Side-chain choices for a nanobody against a bacterial DUF2383 protein

A binder at this site has to match several kinds of chemistry at once. The target, a bacterial DUF2383 domain-containing protein, presents helices with exposed leucine and phenylalanine side chains, an acidic patch beside them, and a loop that mixes prolines with polar amides. Covering the oily surface pays only if the neighboring polar groups still find partners or keep their water. All structures and binding effects here are model predictions, not experimental results.

Target sequence: MANKPTPNWQPLTALPLIASLIDGELADGQEHYAALLAARDRPHVLDDATVERSIKLHTEQRDFLGVFAEQLERWRHEQPTDAQRRELDRLEGQLERLRTVLNDILQLAEELKQGTIERVLAKSDLELGIEAMMRMTKGR

Starting nanobody (VHH): QVQLQESGGGLVQAGGSLRLSCAASGSLSRHYLMGWYRQAPGKQREFVAISNSRMSLIAGSVKGRFTISRDNAKNTVYLQMNSLEPEDTAVYYCNVQQPLVSYWGQGTQVTVSA

This is the structural model for those sequences.
Amino acid sequence: MANKPTPNWQPLTALPLIASLIDGELADGQEHYAALLAARDRPHVLDDATVERSIKLHTEQRDFLGVFAEQLERWRHEQPTDAQRRELDRLEGQLERLRTVLNDILQLAEELKQGTIERVLAKSDLELGIEAMMRMTKGR
Amino acid sequence: QVQLQESGGGLVQAGGSLRLSCAASGSLSRHYLMGWYRQAPGKQREFVAISNSRMSLIAGSVKGRFTISRDNAKNTVYLQMNSLEPEDTAVYYCNVQQPLVSYWGQGTQVTVSA
């Protein structure tokens, strides 16, 4: 049928389930950003592969925000109650906060990626110098 | 990529019970929906039940007879089907949504005889 997964649009009665997903993703994103900030202060614990996986993951997550936004927009046309409309307004705000935090994560992760590249190159020069010195003193 | 493994279908007489299970594996996000849809011959696939880690939603047509539960540690969802009726005869599909993009199992046949 489809070569890509298609959205399974939910009825308005699923609003609490989707709200729980959006709120959870925002909380997780805020936690992750704090963890990246802590890693910035301790650059020797940086792992190139981990930073690149974080960039890929959060880029994909940002790309999927449109699916949540479309679901909220569809529900607005399904005659929500006043309480449901207020929840939809709140969730729109949560999605904007999530977009902001994902952009912040990606900016910081890219910065950290550049720092690890620079350290690897500098360390390679130093390692070559040490190996040359050790070759000169190898007689023990 | 998400893999789904369903079990528990079969033949049962009206009034009987079955328990379906589905285990998810692969690239699961921390926040996903998991549940069940069904499709009878010649009909469109219809919602039965779905859950996240904290709450669930069940279709009105089976409320009171079917119960969904979830073992979050095993990424496994269960559908307890009681008081089965011939109209419950269908292929039951496990479903994962993350965020709302669906992954489907191959389906398990449930047949309820009079």
């Amino acid at each position: 049928m489809a070569n890509k997964p298609t959205p399974n649009w939910q009825p308005l009665t699923a609003l609490p389930l989707i709200a729980s997903l959006i709120d959870g993703e925002l909380a997780d994103g805020q936690e992750h950003y704090a963890a990246l900030l802590a890693a910035r202060d301790r650059p020797h614990v940086l792992d190139d592969a981990t930073v690149e996986r974080s960039i890929k993951l959060h880029t994909e997550q940002r790309d999927f925000l449109g699916v949540f936004a479309e679901q909220l927009e569809r529900w607005r046309h399904e005659q929500p109650t006043d309480a449901q409309r207020r929840e939809l307004d709140r969730l729109e705000g949560q999605l904007e906060r999530l977009r902001t935090v994902l952009n912040d994560i990606l900016q910081l992760a890219e910065e950290l990626k550049q720092g690890t590249i620079e350290r690897v190159l500098a360390k390679s020069d130093l390692e070559l110098g040490i190996e040359a010195m050790m070759r000169m003193t190898k007689g023990r | 990529q998400v893999q789904l493994q369903e079990s528990g279908g079969g033949l049962v007489q009206a009034g009987g019970s079955l328990r379906l299970s589905c285990a998810a594996s692969g690239s699961l996000s921390r926040h996903y929906l998991m549940g069940w849809y069904r499709q009878a011959p010649g009909k469109q696939r219809e919602f039965v039940a779905i859950s996240n880690s904290r709450m669930s939603l069940i279709a009105g047509s089976v409320k009171g007879r079917f119960t969904i539960s979830r073992d979050n540690a095993k990424n496994t969802v269960y559908l307890q089907m009681n008081s089965l009726e011939p109209e419950d005869t269908a292929v039951y599909y496990c479903n994962v949504q993350q965020p709302l993009v669906s992954y489907w199992g191959q389906g398990t046949q449930v047949t309820v005889s009079a």

Residues are numbered sequentially along each chain, not by an antibody scheme. At the outset, the binder's CDR1 loop faces the target's Leu21, Gly24, Glu25 and Asp28, while CDR2 covers the helix from Thr13 to Ser20. CDR3 spans the target's N-terminal loop and the helix bearing Phe64, Val67, Phe68 and Gln71. Each mutant is built on, and compared with, the parent sequence, meaning the most favorable design up to that point. Swaps always refer to binder residues.

Mutant 1. Ser102Glu changes a CDR3 serine that only grazes the target's Pro5, Thr6 and Asn8. The swap is predicted to diminish binding, and the parent sequence stays. The mutant cannot be placed reliably on the target, so its contacts are unknown. A longer, charged side chain may be hard to accommodate beside these uncharged loop residues.

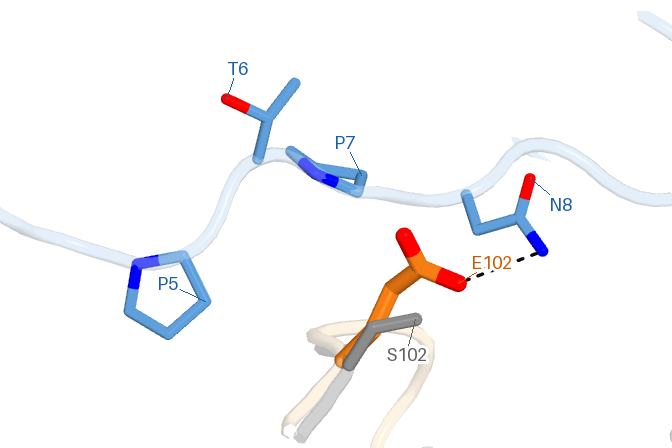
Ser102Glu beside the target's Pro5, Thr6, Pro7 and Asn8, with the old side chain gray, the new one orange and target residues blue, as in all close-ups. Each close-up shows one of several predicted models, with close polar atoms joined by dashes; a bond that most other predictions lack is treated as absent in the text.

Mutant 2. Gln97Leu replaces a CDR3 glutamine that rests against the target's Asn8 and hydrogen-bonds to its Gln10. Predicted affinity increases, and this mutant becomes the parent sequence. Leu97 gives up the hydrogen bond but lies against both residues, and the binder's Leu33 gains contact with the target's Leu17. A hydrogen bond at an interface must repay the cost of shedding water, so a well-fitted nonpolar group may be the better bargain here.

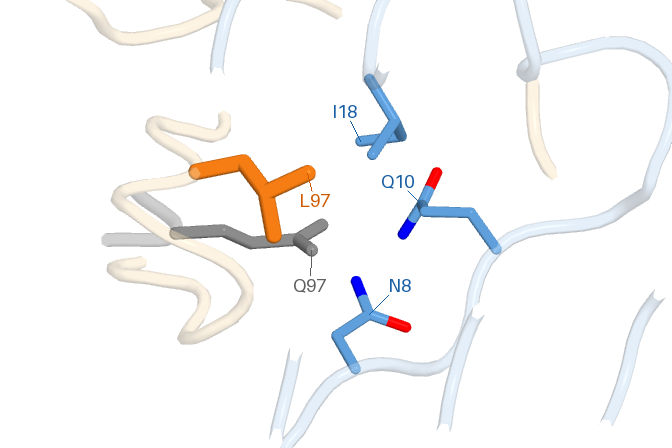
Gln97Leu with the target's Asn8, Gln10 and Ile18.

Mutant 3. Tyr32Lys/Ser102Asn alters a CDR1 tyrosine that just brushes the target's Leu21, along with Ser102, which in the new parent touches and hydrogen-bonds to the target's Asn8. Computed binding goes down sharply, and neither swap is kept. No dependable binding geometry emerges. Asparagine may not reproduce the short reach of serine's hydroxyl, or lysine may unsettle CDR1; the effects cannot be separated.

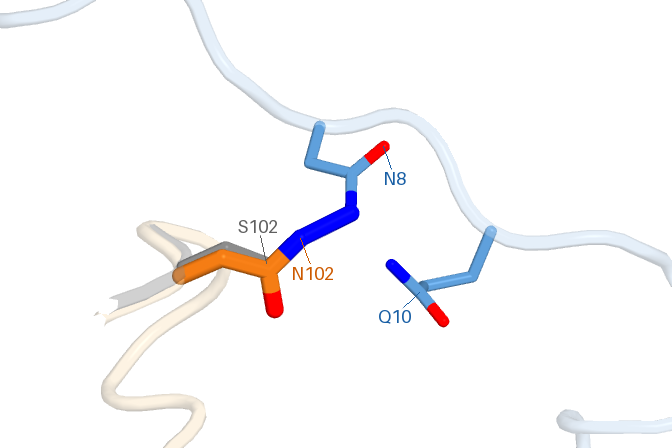
Ser102Asn with the target's Asn8 and Gln10.

Mutant 4. Leu100Phe enlarges a CDR3 leucine nestled among the target's Trp9, Ile18, Val67, Phe68 and Gln71, with a backbone-to-backbone hydrogen bond to Asn8. The swap is predicted to destabilize the complex severely and is dropped. The mutant's position on the target is uncertain. Both side chains are hydrophobic, so shape is the likely issue: a rigid, flat ring may not fit where a branched chain does.

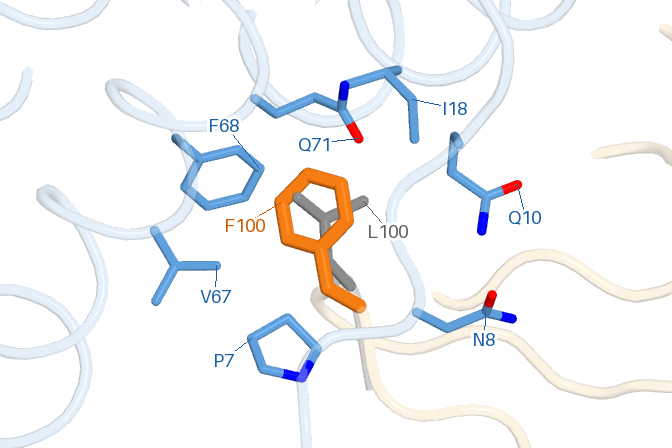
Leu100Phe among the target's Asn8, Ile18, Val67, Phe68 and Gln71.

Mutant 5. Leu57Gln/Leu100Phe pairs the same phenylalanine with a swap in CDR2, where Leu57 lies against the target's Thr13 and Ala14. Predicted affinity decreases, and the parent sequence is unchanged. Gln57 touches the target's Thr13 and Leu17. Phe100 retains the backbone bond and most of leucine's neighbors but loses Trp9. The drop is smaller than with Leu100Phe alone, though the contacts do not show why.

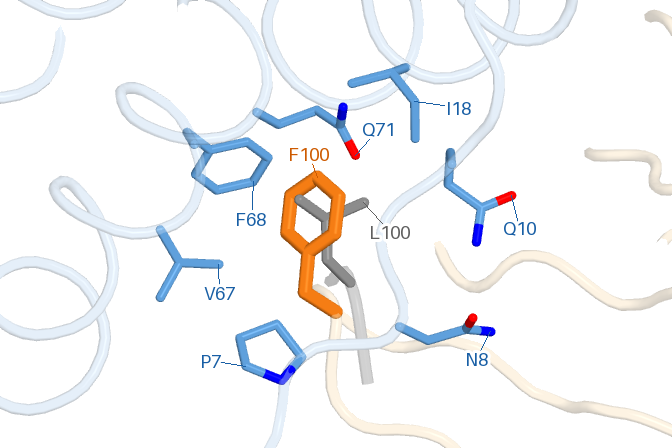
Leu100Phe, from the double mutant, with the target's Asn8, Ile18, Val67, Phe68 and Gln71.

Mutant 6. His31Asn/Leu100Trp puts the largest side chain at position 100 and also changes CDR1. There, His31 touches the target's Leu21, Gly24, Glu25 and Asp28, hydrogen-bonding to Asp28 and the Gly24 backbone. The pair is predicted to diminish binding greatly and is set aside. No trustworthy arrangement of the complex results. Tryptophan may crowd the leucine's niche, and asparagine may fall short of histidine's partners, but either could be responsible.

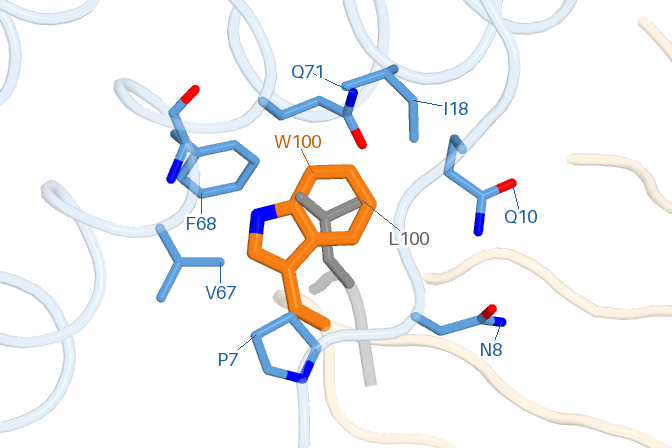
Leu100Trp with the target's Asn8, Ile18, Val67, Phe68 and Gln71.

Mutant 7. Asn52Phe/Ser102Tyr puts aromatic rings in place of two small polar residues. Asn52, in CDR2, touches the target's Leu17 and hydrogen-bonds to its Ser20, while Ser102 bonds to the target's Asn8. Computed binding falls steeply, so the parent sequence stands. The model cannot settle on how this mutant sits. Phenylalanine cannot make asparagine's hydrogen bond and tyrosine holds its hydroxyl much farther out than serine, so both polar links are plausibly at risk.

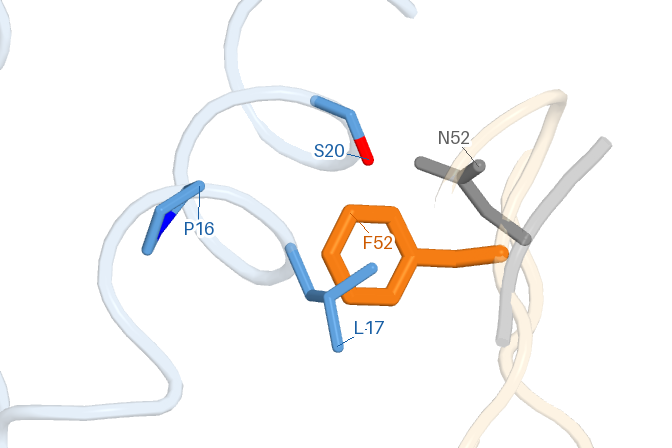
Asn52Phe near the target's Pro16, Leu17 and Ser20, with the mutant laid onto the parent's pose.

Mutant 8. Tyr32Phe/Leu100Tyr removes a hydroxyl from the CDR1 residue skimming the target's Leu21 and replaces the leucine seated by its Val67 and Phe68. The combination is predicted to destabilize the complex and is not retained. Phe32 still only skims Leu21, but Tyr100 lies somewhere new, touching the target's Glu60 and hydrogen-bonding to its Gln61. The backbone bond to Asn8 disappears, as does Ser102's bond to that residue, while the binder's framework Tyr37 gains one to the target's Gln10. The binder appears to have shifted, with new bonds that do not make up for the old fit.

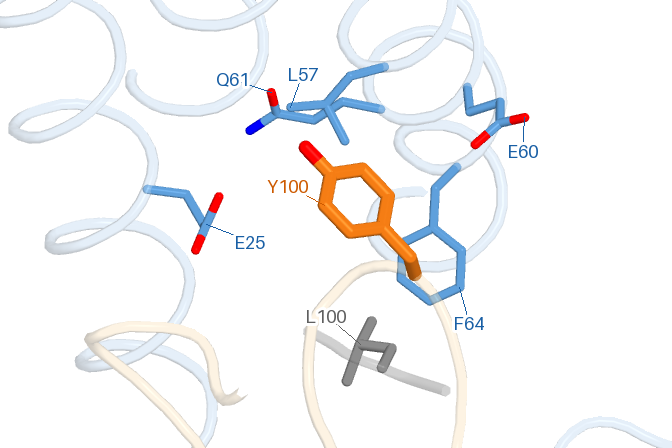
Leu100Tyr with the target's Glu60, Gln61 and Phe64, with the parent binder laid onto the mutant's pose.

Mutant 9. Leu33Met/Val101Ala changes two hydrophobic contacts: Leu33 in CDR1 meets the target's Leu17 and Leu21, and Val101 in CDR3 meets its Pro5. Predicted affinity decreases by a wide margin, and both swaps are discarded. The modelled placement is too doubtful to interpret. Methionine is more flexible than leucine and alanine covers less than valine, so either might loosen the fit.

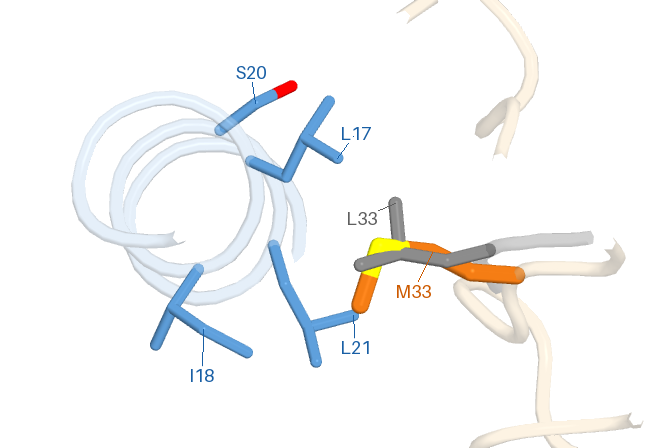
Leu33Met with the target's Leu17, Ile18, Ser20 and Leu21.

Mutant 10. Leu97Ser shrinks the leucine lying against the target's Asn8 and Gln10. Computed binding goes down, and Leu97 stays. Serine hardly reaches Asn8, and the binder's Asn52 loses contact with the target's Leu17. With both glutamine and serine trailing leucine, this position seems to favor nonpolar bulk, even though the residues it touches are polar.

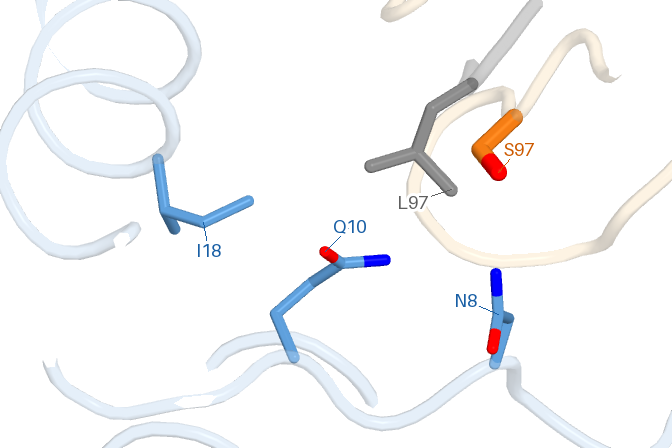
Leu97Ser with the target's Asn8, Gln10 and Ile18.

Mutant 11. Ser102Glu returns, now in the Leu97 background, where the serine hydrogen-bonds to the target's Asn8. It is predicted to diminish binding heavily and is again left behind. Once more there is no reliable model of the bound mutant. The penalty is larger than in mutant 1, perhaps because the serine now has a hydrogen bond to lose.

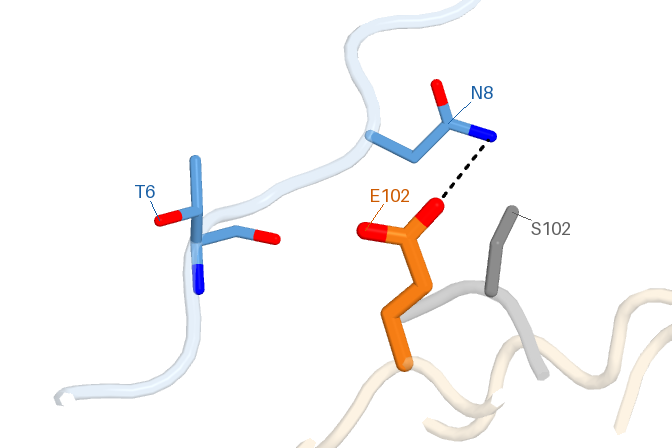
Ser102Glu with the target's Thr6 and Asn8.

Mutant 12. His31Arg/Pro99Asn replaces the histidine bonded to the target's Gly24 and Asp28, and a CDR3 proline that leans on its Phe68. Predicted affinity increases substantially, and both swaps enter the parent sequence. Arg31 keeps the bond to the Gly24 backbone and the contact with Glu25, no longer touches Leu21, and forms a salt bridge with Asp28. Asn99 rests against the target's Phe64, while the binder's Leu100 loses contact with Trp9. Arginine's dependable positive charge suits the acidic patch, and removing proline may let CDR3 relax. Neither swap is tested alone, so the gain belongs to the pair.

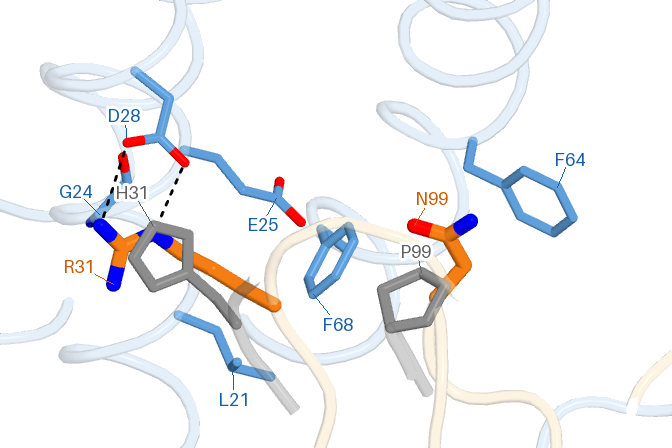
His31Arg/Pro99Asn with the target's Leu21, Gly24, Glu25, Asp28, Phe64 and Phe68.

Mutant 13. Leu100Glu introduces a charge where leucine now touches the target's Val67, Phe68 and Gln71 and keeps its backbone bond to Asn8. The swap is predicted to destabilize the complex strongly, so leucine remains. The mutant finds no well-defined position. Burying a carboxylate against a largely nonpolar surface would probably cost hydration with little in return.

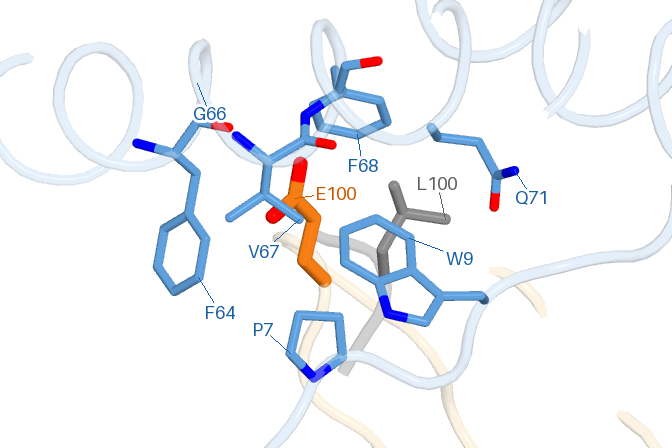
Leu100Glu near the target's Trp9, Phe64, Val67, Phe68 and Gln71, with the mutant laid onto the parent's pose.

Mutant 14. Ser29Phe enlarges a CDR1 residue that has no consistent contact with the target. Computed binding is essentially unchanged, and the parent sequence keeps its serine. Phe29 does reach the target's Gln61, but a ring touching a polar residue at the rim of the site may bury too little to matter.

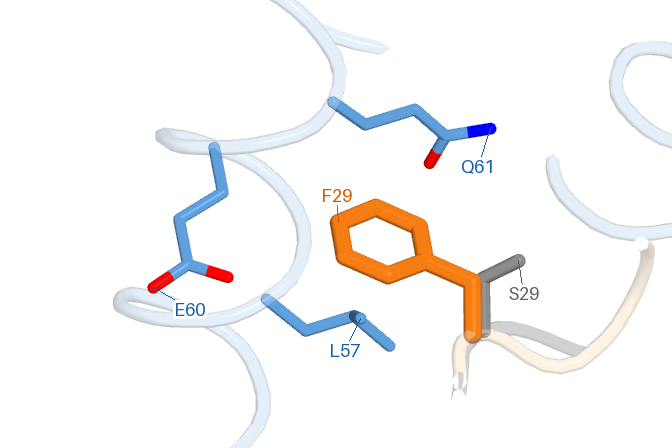
Ser29Phe with the target's Leu57, Glu60 and Gln61.

Mutant 15. Val101Asp places an acid where valine meets the target's Pro5. Predicted affinity decreases sharply, and the swap is rejected. Asp101 still touches Pro5, and the binder's Ile50 even gains contact with the target's Leu17. Proline's hydrocarbon ring offers a carboxylate no partner, which probably explains why a preserved contact is not enough.

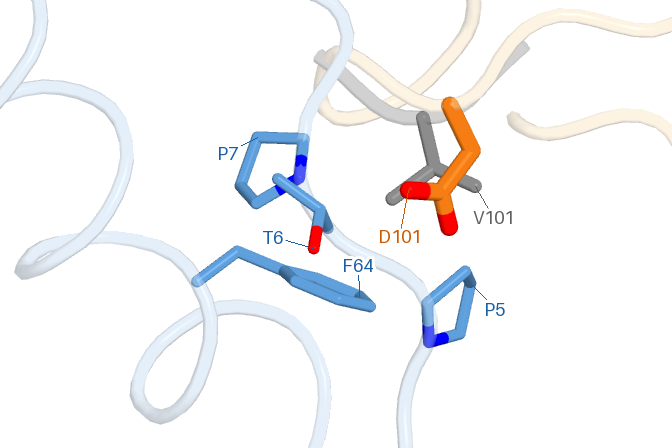
Val101Asp with the target's Pro5, Thr6, Pro7 and Phe64.

Mutant 16. Met55Ile exchanges a CDR2 methionine that covers the target's Pro16 and Leu17. Predicted affinity holds about level, and Met55 is retained. Isoleucine covers the same residues, suggesting that this patch accepts more than one nonpolar shape.

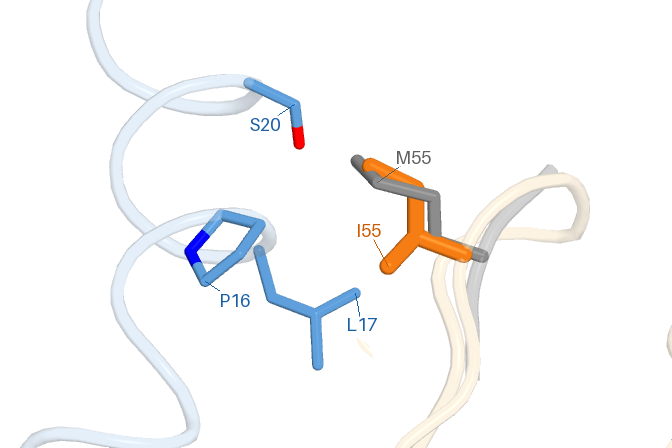
Met55Ile with the target's Pro16, Leu17 and Ser20.

The best design overall is mutant 12, which carries His31Arg/Gln97Leu/Pro99Asn relative to the start. It is predicted to bind far more strongly than the starting nanobody, and its interface is modelled with confidence.

Final sequence: QVQLQESGGGLVQAGGSLRLSCAASGSLSRRYLMGWYRQAPGKQREFVAISNSRMSLIAGSVKGRFTISRDNAKNTVYLQMNSLEPEDTAVYYCNVLQNLVSYWGQGTQVTVSA

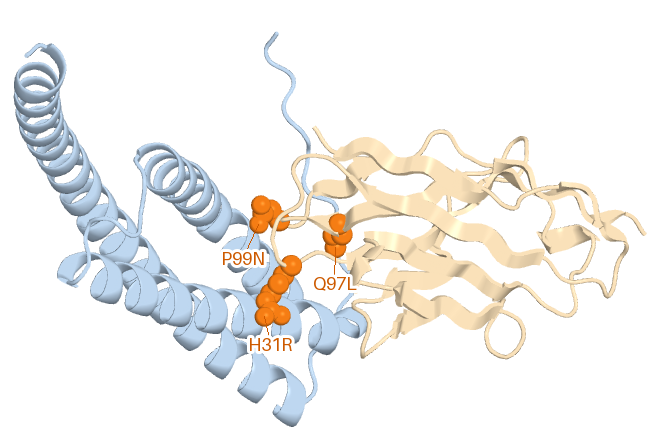
The whole final complex, with the target pale blue, the binder pale orange and the side chains that differ from the start as orange spheres.

At the target's acidic patch, the predictions favor positive charge: the binder's Arg30 and Arg31 both form salt bridges with Asp28, although Arg31 is supported only together with Asn99, which sits by the target's Phe64. In CDR3 they favor medium-sized aliphatic side chains, with Leu97 against the target's Gln10, Leu100 against Val67, Phe68 and Gln71, and Val101 against Pro5. The binder's Leu33, Met55 and Leu57 cover the target's helix from Thr13 to Leu21, and isoleucine serves about equally at position 55. Hydrogen bonds complete the interface, running from the binder's Asn52 to the target's Ser20, and from Tyr37, Ser102 and the Leu100 backbone to the target's Asn8.

The predictions disfavor acidic side chains at binder positions 100 to 102 and polar ones at 97. Every mutant with an aromatic ring at 100, or anything larger than serine at 102, also loses predicted affinity, though several carry a second swap. Extra bulk at position 29 brings no computed benefit.